# Swapping residues in an antibody Fv against YopX

The target is YopX protein: MREILFRGKCRKSGRWIYGDLLKHGENDYSIYEEGKAYSIPVREETIGQYIGFKDYDGNRIFEGDIIKVSRKSKCGFGDIYGLVVAEWDSKQRAFVLLPSDDYFDDIRMIAVVNNKYNNPDLYKEVIA

The starting Fv, with heavy (H:) and light (L:) chains each numbered sequentially: VH: DVQLQQSGAELVRPGASVKLSCKASGYTFTDYEMHWVKQTPVHGLEWIGAIDPENGETAYSQKFKGKATKTADKSSSTAYMELRSLTSEDSAVYYCTIKPPGGDRLPYWGQGTLVTVSS VL: DIVMTQSPKSMSMSVGERVTLSCKASENNLFFVSWYQQKPEQSPKLLIYGASKRFTGVPDRFTGSGSATDFTLTLSSVQAEDLADYYCGQIYGLPLTFGAGTKLELK

This is the structural model for those sequences.
């Protein structure tokens, strides 16, 4: 069974909350953290899903994460390195890595370095 | 535990060749690139080249093309580097080190092999 | 080739002092810089990778920072066992390249 997990920023503190997403109504979302007896209201625009991959340090990668990646060179020895952002693409109905058109195949997700909500300037630089 | 055991010190004459070894244990040999680094007091740490033990692909620093040849033996989990036409400039400590798949680090280094070229 | 320039070449210090070592790259390396410690007659040991991540077993008094071209290694409080040569290195491009090193010595 694939792992289904969400995150969102707490409405009051701005802290990241990870767990099960609950929709109570229009624009009214909360997240249950594991082992908690209650859910925490989250900022809707920050809600993102775990994309099903972990970086090499075991950190789960979520929508909006900025990630160091590599792939094997097709023209000889070595790797090609870069930064990408994990995003949902409604047209493809899949998570994609931007600005590349690359599939998840042949890409190694080395490390989550930030996310577009905590560092919008780096996000803009990566997408540009 | 990951270990890289390098061959013993070499004392050789100019013009000769030497074949250094680096025996790996504690990980899947073919999953990691094997890199070789030369160290001298004058030039510090210099990358010589690397080999992918899975497919035998190699890369060499331009300075070491024609000087060094790298091979890997999957069955013994051992990487080799042959240095040819030795001169006094080849006197150095030579390290093997590994790079994990897709990694951004060189986490494990061999103990080094001292090569001394003297007349 | 990416040139890694370290400064200072050496420094003398007392136990407990805060130390900052510099490493500047000739090209943008993103976050693909590592720091190594080397003691006499030993191989290099990885301290920091990805510019800022401590390798397993490295004390938290070692802190790496920087990105792109400017990188630093900071020891918050130097211990006697930290006296060694320190090297930065990049794995962003081939050939891999290293700085010339910084030697830390006791006063």
């Amino acid at each position: 069974m694939r792992e289904i997990l969400f995150r969102g920023k707490c409405r009051k503190s701005g802290r990241w909350i990870y767990g099960d997403l609950l929709k109570h109504g229009e624009n009214d979302y909360s997240i249950y953290e594991e082992g908690k007896a209650y859910s925490i209201p989250v900022r809707e625009e920050t809600i993102g899903q775990y994309i099903g991959f972990k970086d090499y340090d075991g950190n789960r990668i979520f929508e909006g994460d900025i990630i160091k990646v590599s792939r094997k060179s097709k023209c000889g020895f070595g790797d090609i390195y870069g930064l990408v952002v994990a995003e949902w693409d409604s047209k493809q109905r899949a998570f994609v890595l931007l600005p590349s058109d690359d599939y998840f195949d042949d890409i190694r997700m080395i490390a989550v370095v930030n996310n577009k909500y905590n560092n919008p300037d780096l996000y803009k630089e990566v997408i540009a | 535990d990951v270990q890289l055991q390098q061959s013993g010190a070499e004392l050789v004459r100019p013009g000769a060749s030497v074949k250094l070894s680096c025996k790996a244990s504690g990980y899947t040999f073919t999953d990691y690139e094997m890199h070789w680094v030369k160290q001298t007091p004058v030039h510090g740490l210099e990358w010589i080249g690397a080999i992918d033990p899975e497919n035998g692909e190699t890369a060499y620093s331009q300075k070491f093309k024609g000087k060094a040849t790298k091979t890997a033996d999957k069955s013994s989990s051992t990487a080799y580097m042959e240095l040819r036409s030795l001169t006094s400039e080849d006197s150095a400590v030579y390290y093997c080190t590994i790079k994990p798949p897709g990694g951004d680090r060189l986490p494990y280094w061999g103990q080094g092999t001292l090569v001394t070229v003297s007349s | 080739d990416i040139v890694m320039t370290q400064s200072p070449k050496s420094m003398s210090m007392s136990v407990g002092e805060r130390v900052t070592l510099s490493c500047k790259a000739s090209e943008n390396n993103l976050f693909f810089v590592s720091w190594y410690q080397q003691k006499p007659e030993q191989s290099p040991k990885l301290l920091i990778y990805g510019a800022s991540k401590r390798f397993t077993g490295v004390p938290d008094r070692f802190t790496g920072s920087g990105s792109a071209t400017d990188f630093t290694l900071t020891l918050s409080s130097v211990q006697a066992e930290d006296l060694a040569d320190y090297y930065c290195g990049q794995i962003y491009g081939l050939p891999l390249t290293f700085g010339a090193g910084t030697k830390l010595e006791l006063k």

All structures and binding outcomes here are computational predictions, and none has been measured.

## Candidate 1

What does H:D52V do in CDR-H2?

It ranks lower than the starting design, which remains the current lead. Valine still lies against target F77 but cannot keep the aspartate's salt bridge to target K72. That loss may outweigh the new contacts H:E57 makes with F77.

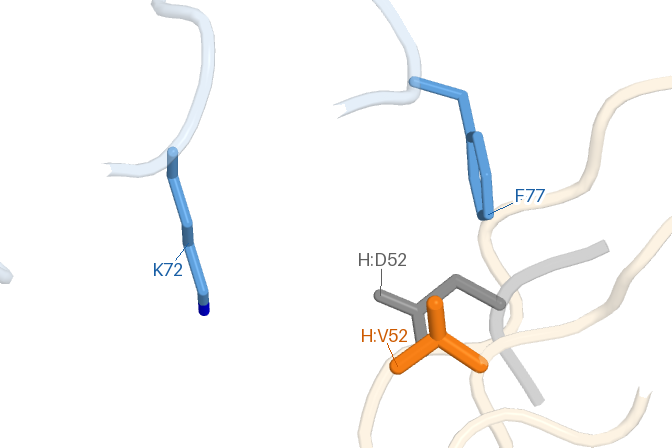
H:D52V beside target K72 and F77, with the old side chain gray, the new one orange and target residues blue. Here and below, any dashes link polar atoms that lie close in one sampled model; the text goes by what most predictions agree on, which may be fewer bonds.

## Candidate 2

How does H:E33W + L:F31Y fare?

The pair is predicted to impair binding severely. In the current lead, H:E33 touches target F77, while L:F31 meets target K68 and L83. Both swaps add bulk, but the candidate has no reliable bound structure, and their effects cannot be separated here.

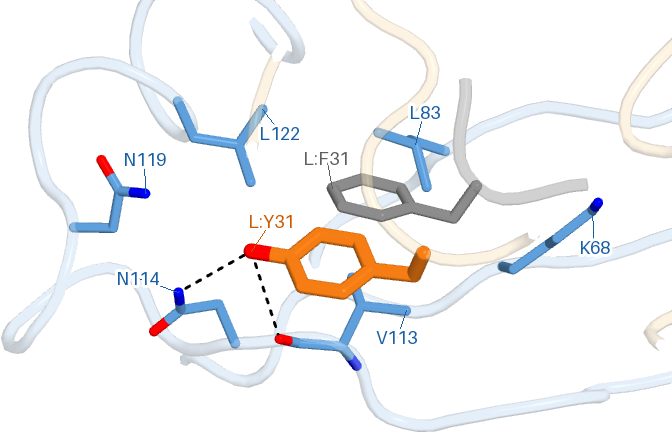
L:F31Y with target residues including K68, L83 and V113.

## Candidate 3

What follows from L:F32L in CDR-L1?

It ranks higher and becomes the current lead. Leucine keeps the ring's contacts with target K68 and Y81 but no longer reaches I110. Nearby, L:L30 gains a backbone hydrogen bond to K68 and packing against Y81, although H:D104 loses its K68 salt bridge. The smaller side chain may let the loop settle more comfortably.

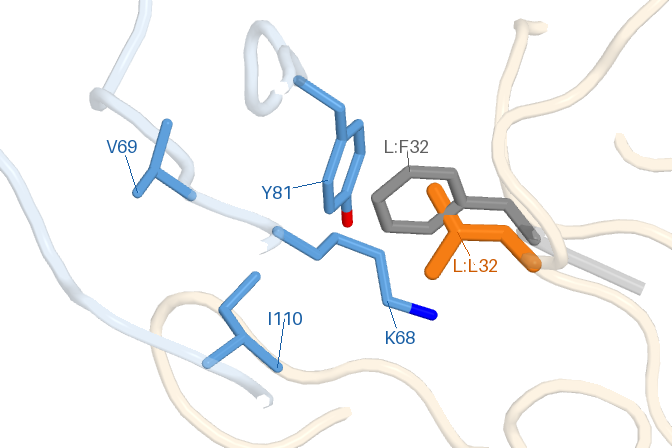
L:F32L among target K68, V69, Y81 and I110.

## Candidate 4

Where does H:N55D + L:L32Y rank?

Far lower than the current lead. H:N55 has no stable target contact, whereas L:L32 rests against target K68 and Y81. Returning a ring there may crowd the loop, but the complex is too uncertain to confirm this, and the added CDR-H2 charge could also matter.

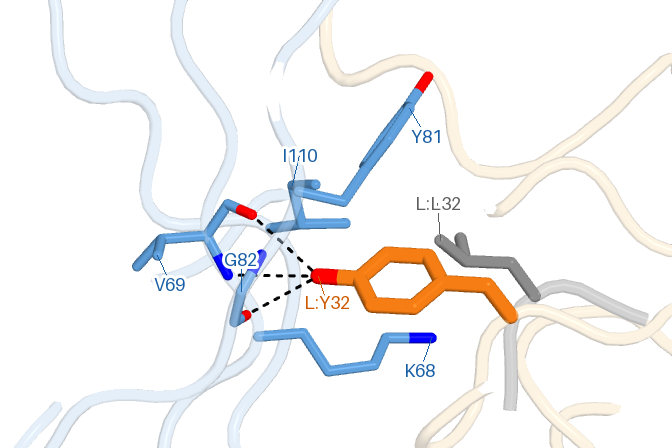
L:L32Y near target K68, Y81 and I110.

## Candidate 5

What is the effect of H:N55D + H:G102F + H:G103S?

Together they are predicted to impair binding greatly. In CDR-H3, H:G102 skims target residues including S70, D79 and R108, and the H:G103 backbone hydrogen-bonds to target Y81. Phenylalanine may not fit where glycine sits, though no dependable model of the complex emerges and no swap can be blamed individually.

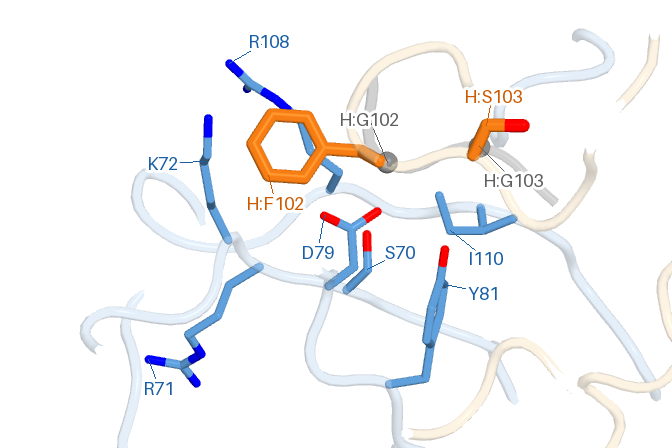
H:G102F and H:G103S near target S70, D79, Y81 and R108.

## Candidate 6

How does H:K99S in CDR-H3 compare with the current lead?

It ranks far lower. The lysine forms a salt bridge with target D79 and a hydrogen bond with target Y81. Serine has neither its charge nor its reach, which probably explains why the Fv can no longer be placed with confidence.

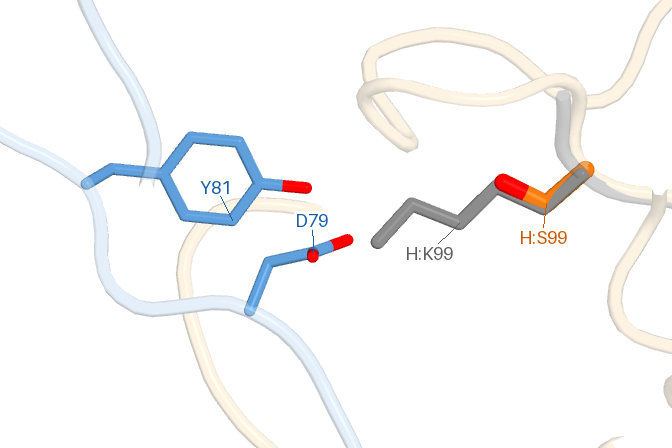
H:K99S overlaid on the current lead's pose, with target D79 and Y81.

## Candidate 7

What happens with H:E33W alone?

It is predicted to impair binding sharply. This CDR-H1 glutamate touches target F77 but also lies near the like-charged target D79. Tryptophan removes that repulsion, yet yields no trustworthy complex, suggesting that it is too large. This swap could account for candidate 2's result by itself.

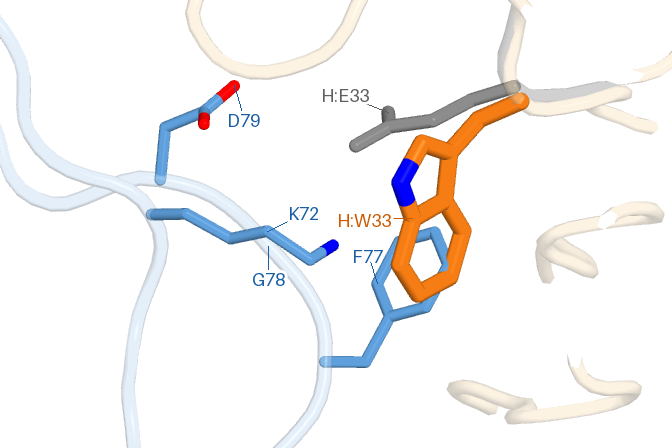
H:E33W overlaid on the current lead's pose, near target K72, F77 and D79.

## Candidate 8

What does H:H35M do in CDR-H1?

The candidate ranks lower. Histidine only grazes target F77, and methionine makes no lasting target contact. So small a difference does not readily explain the result.

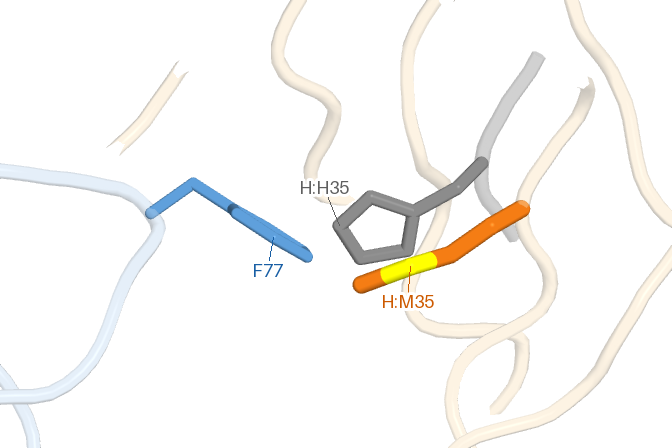
H:H35M with target F77.

## Candidate 9

How does L:I91L in CDR-L3 fare?

It ranks about level with the current lead and is not kept. Both isomers merely brush target Y81, so their different branching seems to matter little. A new contact between H:P100 and target Y56 brings no evident benefit.

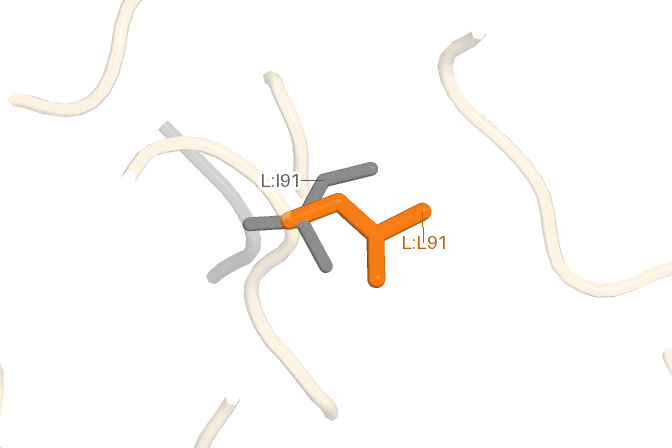
L:I91L, with no target residue close enough to be drawn.

## Candidate 10

What comes of H:P101R + H:G103S in CDR-H3?

The pair is predicted to improve binding, and both swaps join the current lead. Where proline hardly reaches the target, H:R101 packs against target R108 and makes a backbone hydrogen bond to target Y56. H:S103 keeps the backbone bond to target Y81 and adds contact with Y56.

Elsewhere, H:H35 and H:E57 close in on target F77, while H:D52 loses its salt bridge to target K72. Broader packing plausibly drives the gain, but the two swaps share the credit.

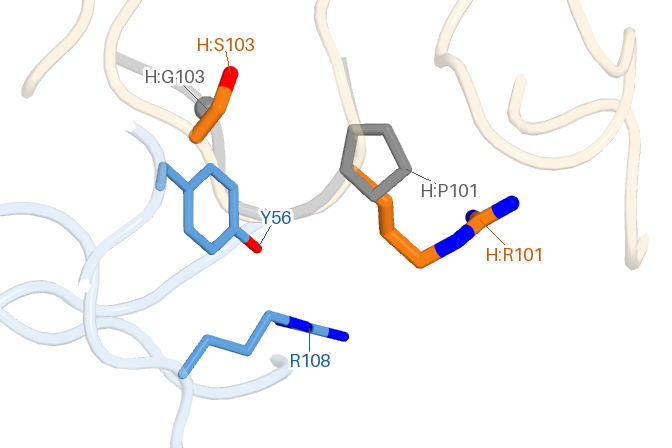
H:P101R and H:G103S with target Y56 and R108.

## Candidate 11

Where does H:D52L + H:G102L + L:G50E rank?

It ranks far lower. In the current lead, H:D52 touches target F77, the H:G102 backbone hydrogen-bonds to target S70, and L:G50 just reaches target K68. The new contacts cannot be modelled reliably. As in candidate 5, crowding at H:102 is a possible cause, though the other swaps may contribute.

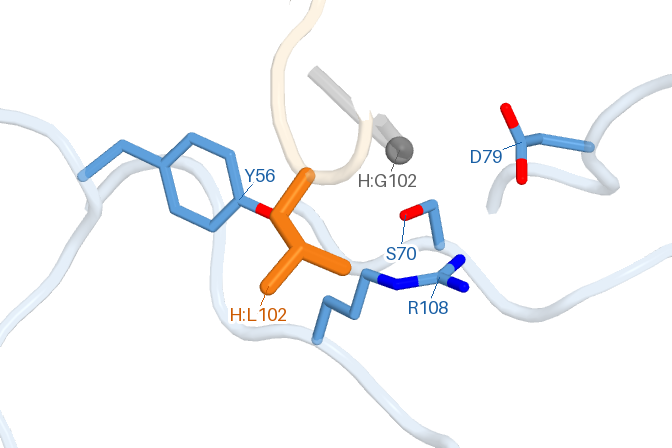
H:G102L overlaid on the current lead's pose, among target Y56, S70, D79 and R108.

## Candidate 12

What is the effect of L:F31Y + L:S52F + L:Y92K?

This candidate ranks higher and takes over as the current lead. L:F31 has only a glancing contact with target K68, whereas L:Y31 forms a backbone hydrogen bond to it and lies against target L83 and V113. In CDR-L2, L:F52 also reaches V113, where serine has no steady contact.

L:K92, meanwhile, gives up most of the tyrosine's packing against target Y81. Covering the hydrophobic L83 and V113 patch may more than compensate, although no swap is isolated.

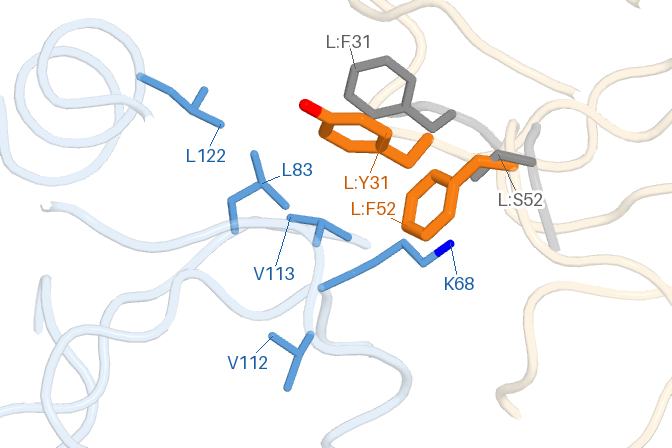
L:F31Y and L:S52F near target K68, L83 and V113.

## Candidate 13

What happens with L:L32Y + L:F52S?

These swaps are predicted to impair binding. Tyrosine meets target K68 and Y81 just as leucine does, while serine surrenders the contact with target V113. L:L30 also loses its packing against target Y81 and L83, and L:K53 its salt bridge to target D57. Added bulk at L:32, the missing ring at L:52 or both could be responsible.

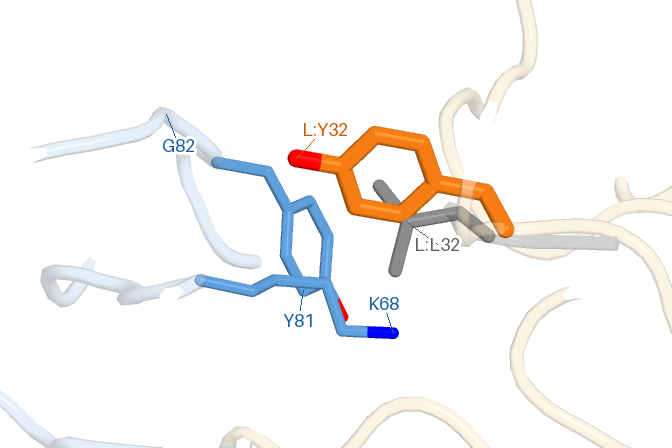
L:L32Y beside target K68, Y81 and G82.

## Candidate 14

How does H:A50Q + L:I91L compare?

It ranks below the current lead. H:A50 in CDR-H2 sits against target F77, but glutamine loses that contact, as do H:E33, H:H35 and H:D52. L:L91 still only brushes target Y81. Since that swap is neutral in candidate 9, the likelier cause is the longer, polar glutamine disturbing the pocket around F77.

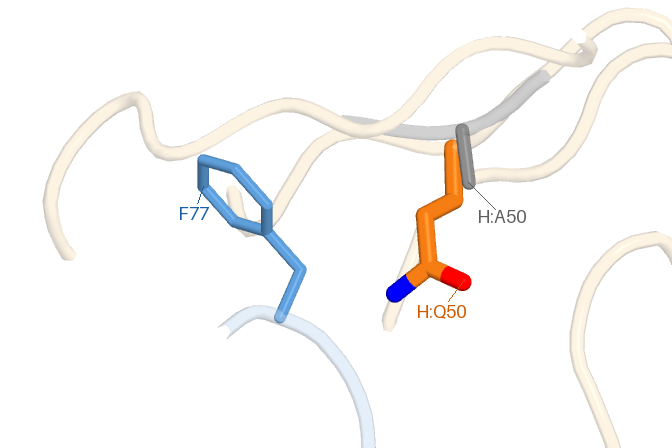
H:A50Q with target F77.

## Candidate 15

What follows from H:E57D + H:A59L + H:D104T?

The trio is predicted to impair binding heavily. H:E57 and H:D104 form salt bridges with target K72 and K68 respectively, and H:A59 touches target F77. Shortening one acid, removing the other or enlarging the alanine could each do harm, and there is no credible bound structure to tell them apart.

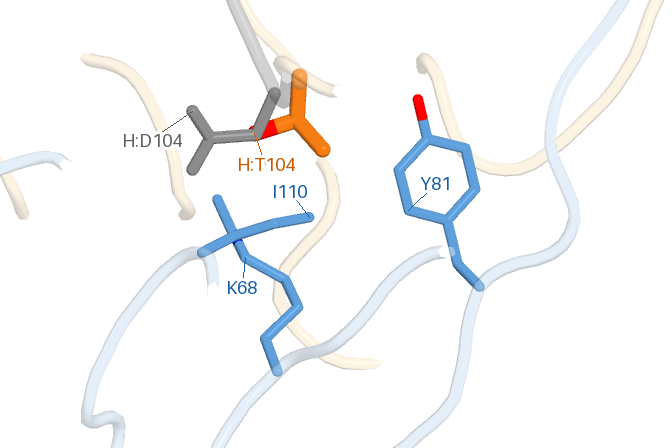
H:D104T overlaid on the current lead's pose, with target K68, Y81 and I110.

## Candidate 16

What does L:N28Y do in CDR-L1?

Predicted binding is essentially unchanged, and the current lead stays. Asparagine makes no consistent target contact, and tyrosine only skims target E125. The position seems too peripheral for the ring to add much.

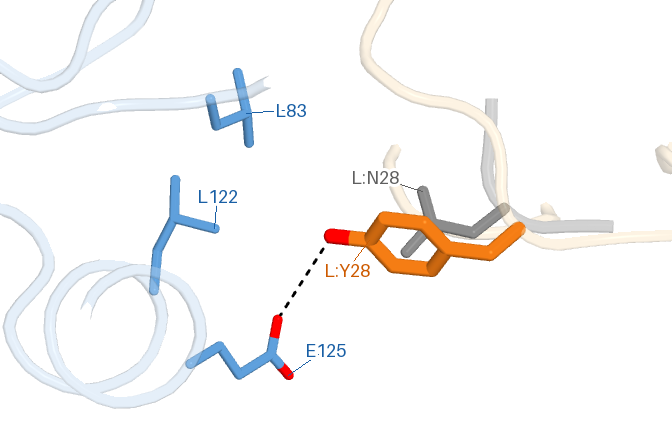
L:N28Y with target L83, L122 and E125.

## Candidate 17

How does H:R105G in CDR-H3 fare?

It ranks far lower. The arginine forms a salt bridge with target D57. Glycine removes that pairing and may also loosen the loop, either of which could explain why no convincing complex is predicted.

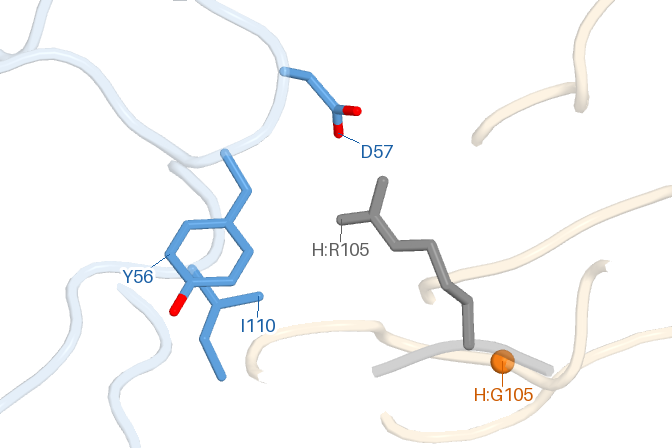
H:R105G overlaid on the current lead's pose, near target Y56, D57 and I110.

## The final design and what YopX wants

Candidate 12 is the overall best and ranks far higher than the start. It carries H:P101R + H:G103S + L:F31Y + L:F32L + L:S52F + L:Y92K.

Its sequence is: VH: DVQLQQSGAELVRPGASVKLSCKASGYTFTDYEMHWVKQTPVHGLEWIGAIDPENGETAYSQKFKGKATKTADKSSSTAYMELRSLTSEDSAVYYCTIKPRGSDRLPYWGQGTLVTVSS VL: DIVMTQSPKSMSMSVGERVTLSCKASENNLYLVSWYQQKPEQSPKLLIYGAFKRFTGVPDRFTGSGSATDFTLTLSSVQAEDLADYYCGQIKGLPLTFGAGTKLELK

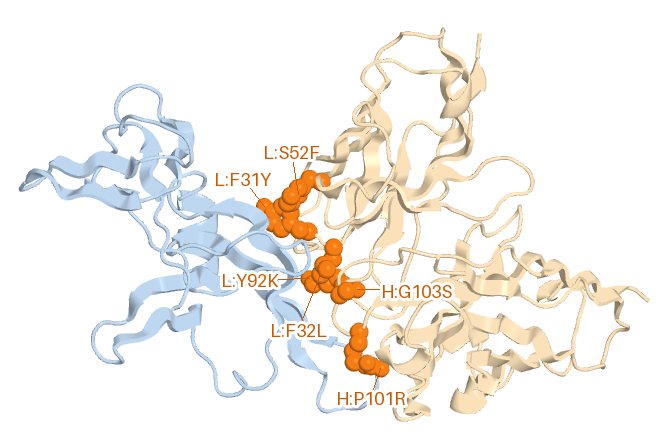
The whole final complex, with the target pale blue, the binder pale orange and side chains that differ from the start as orange spheres.

The predictions most clearly favor long, positive side chains at H:99 and H:105, facing target D79 and D57. The acids H:E57 and H:D104 complement target K72 and K68, though neither is tested alone.

Around target F77, they favor keeping H:E33, H:H35, H:D52 and the small H:A50. Against target K68 and Y81, leucine is preferred to phenylalanine at L:32. Combined swaps also support arginine at H:101 with serine at H:103 near target Y56, and aromatic rings at L:31 and L:52 over the target's L83 and V113 patch.

The predictions argue against stripping away H:K99 or H:R105 and against crowding the F77 pocket. Less certainly, since these swaps appear only in combinations, they also disfavor tyrosine at L:32 and bulky replacements for H:G102.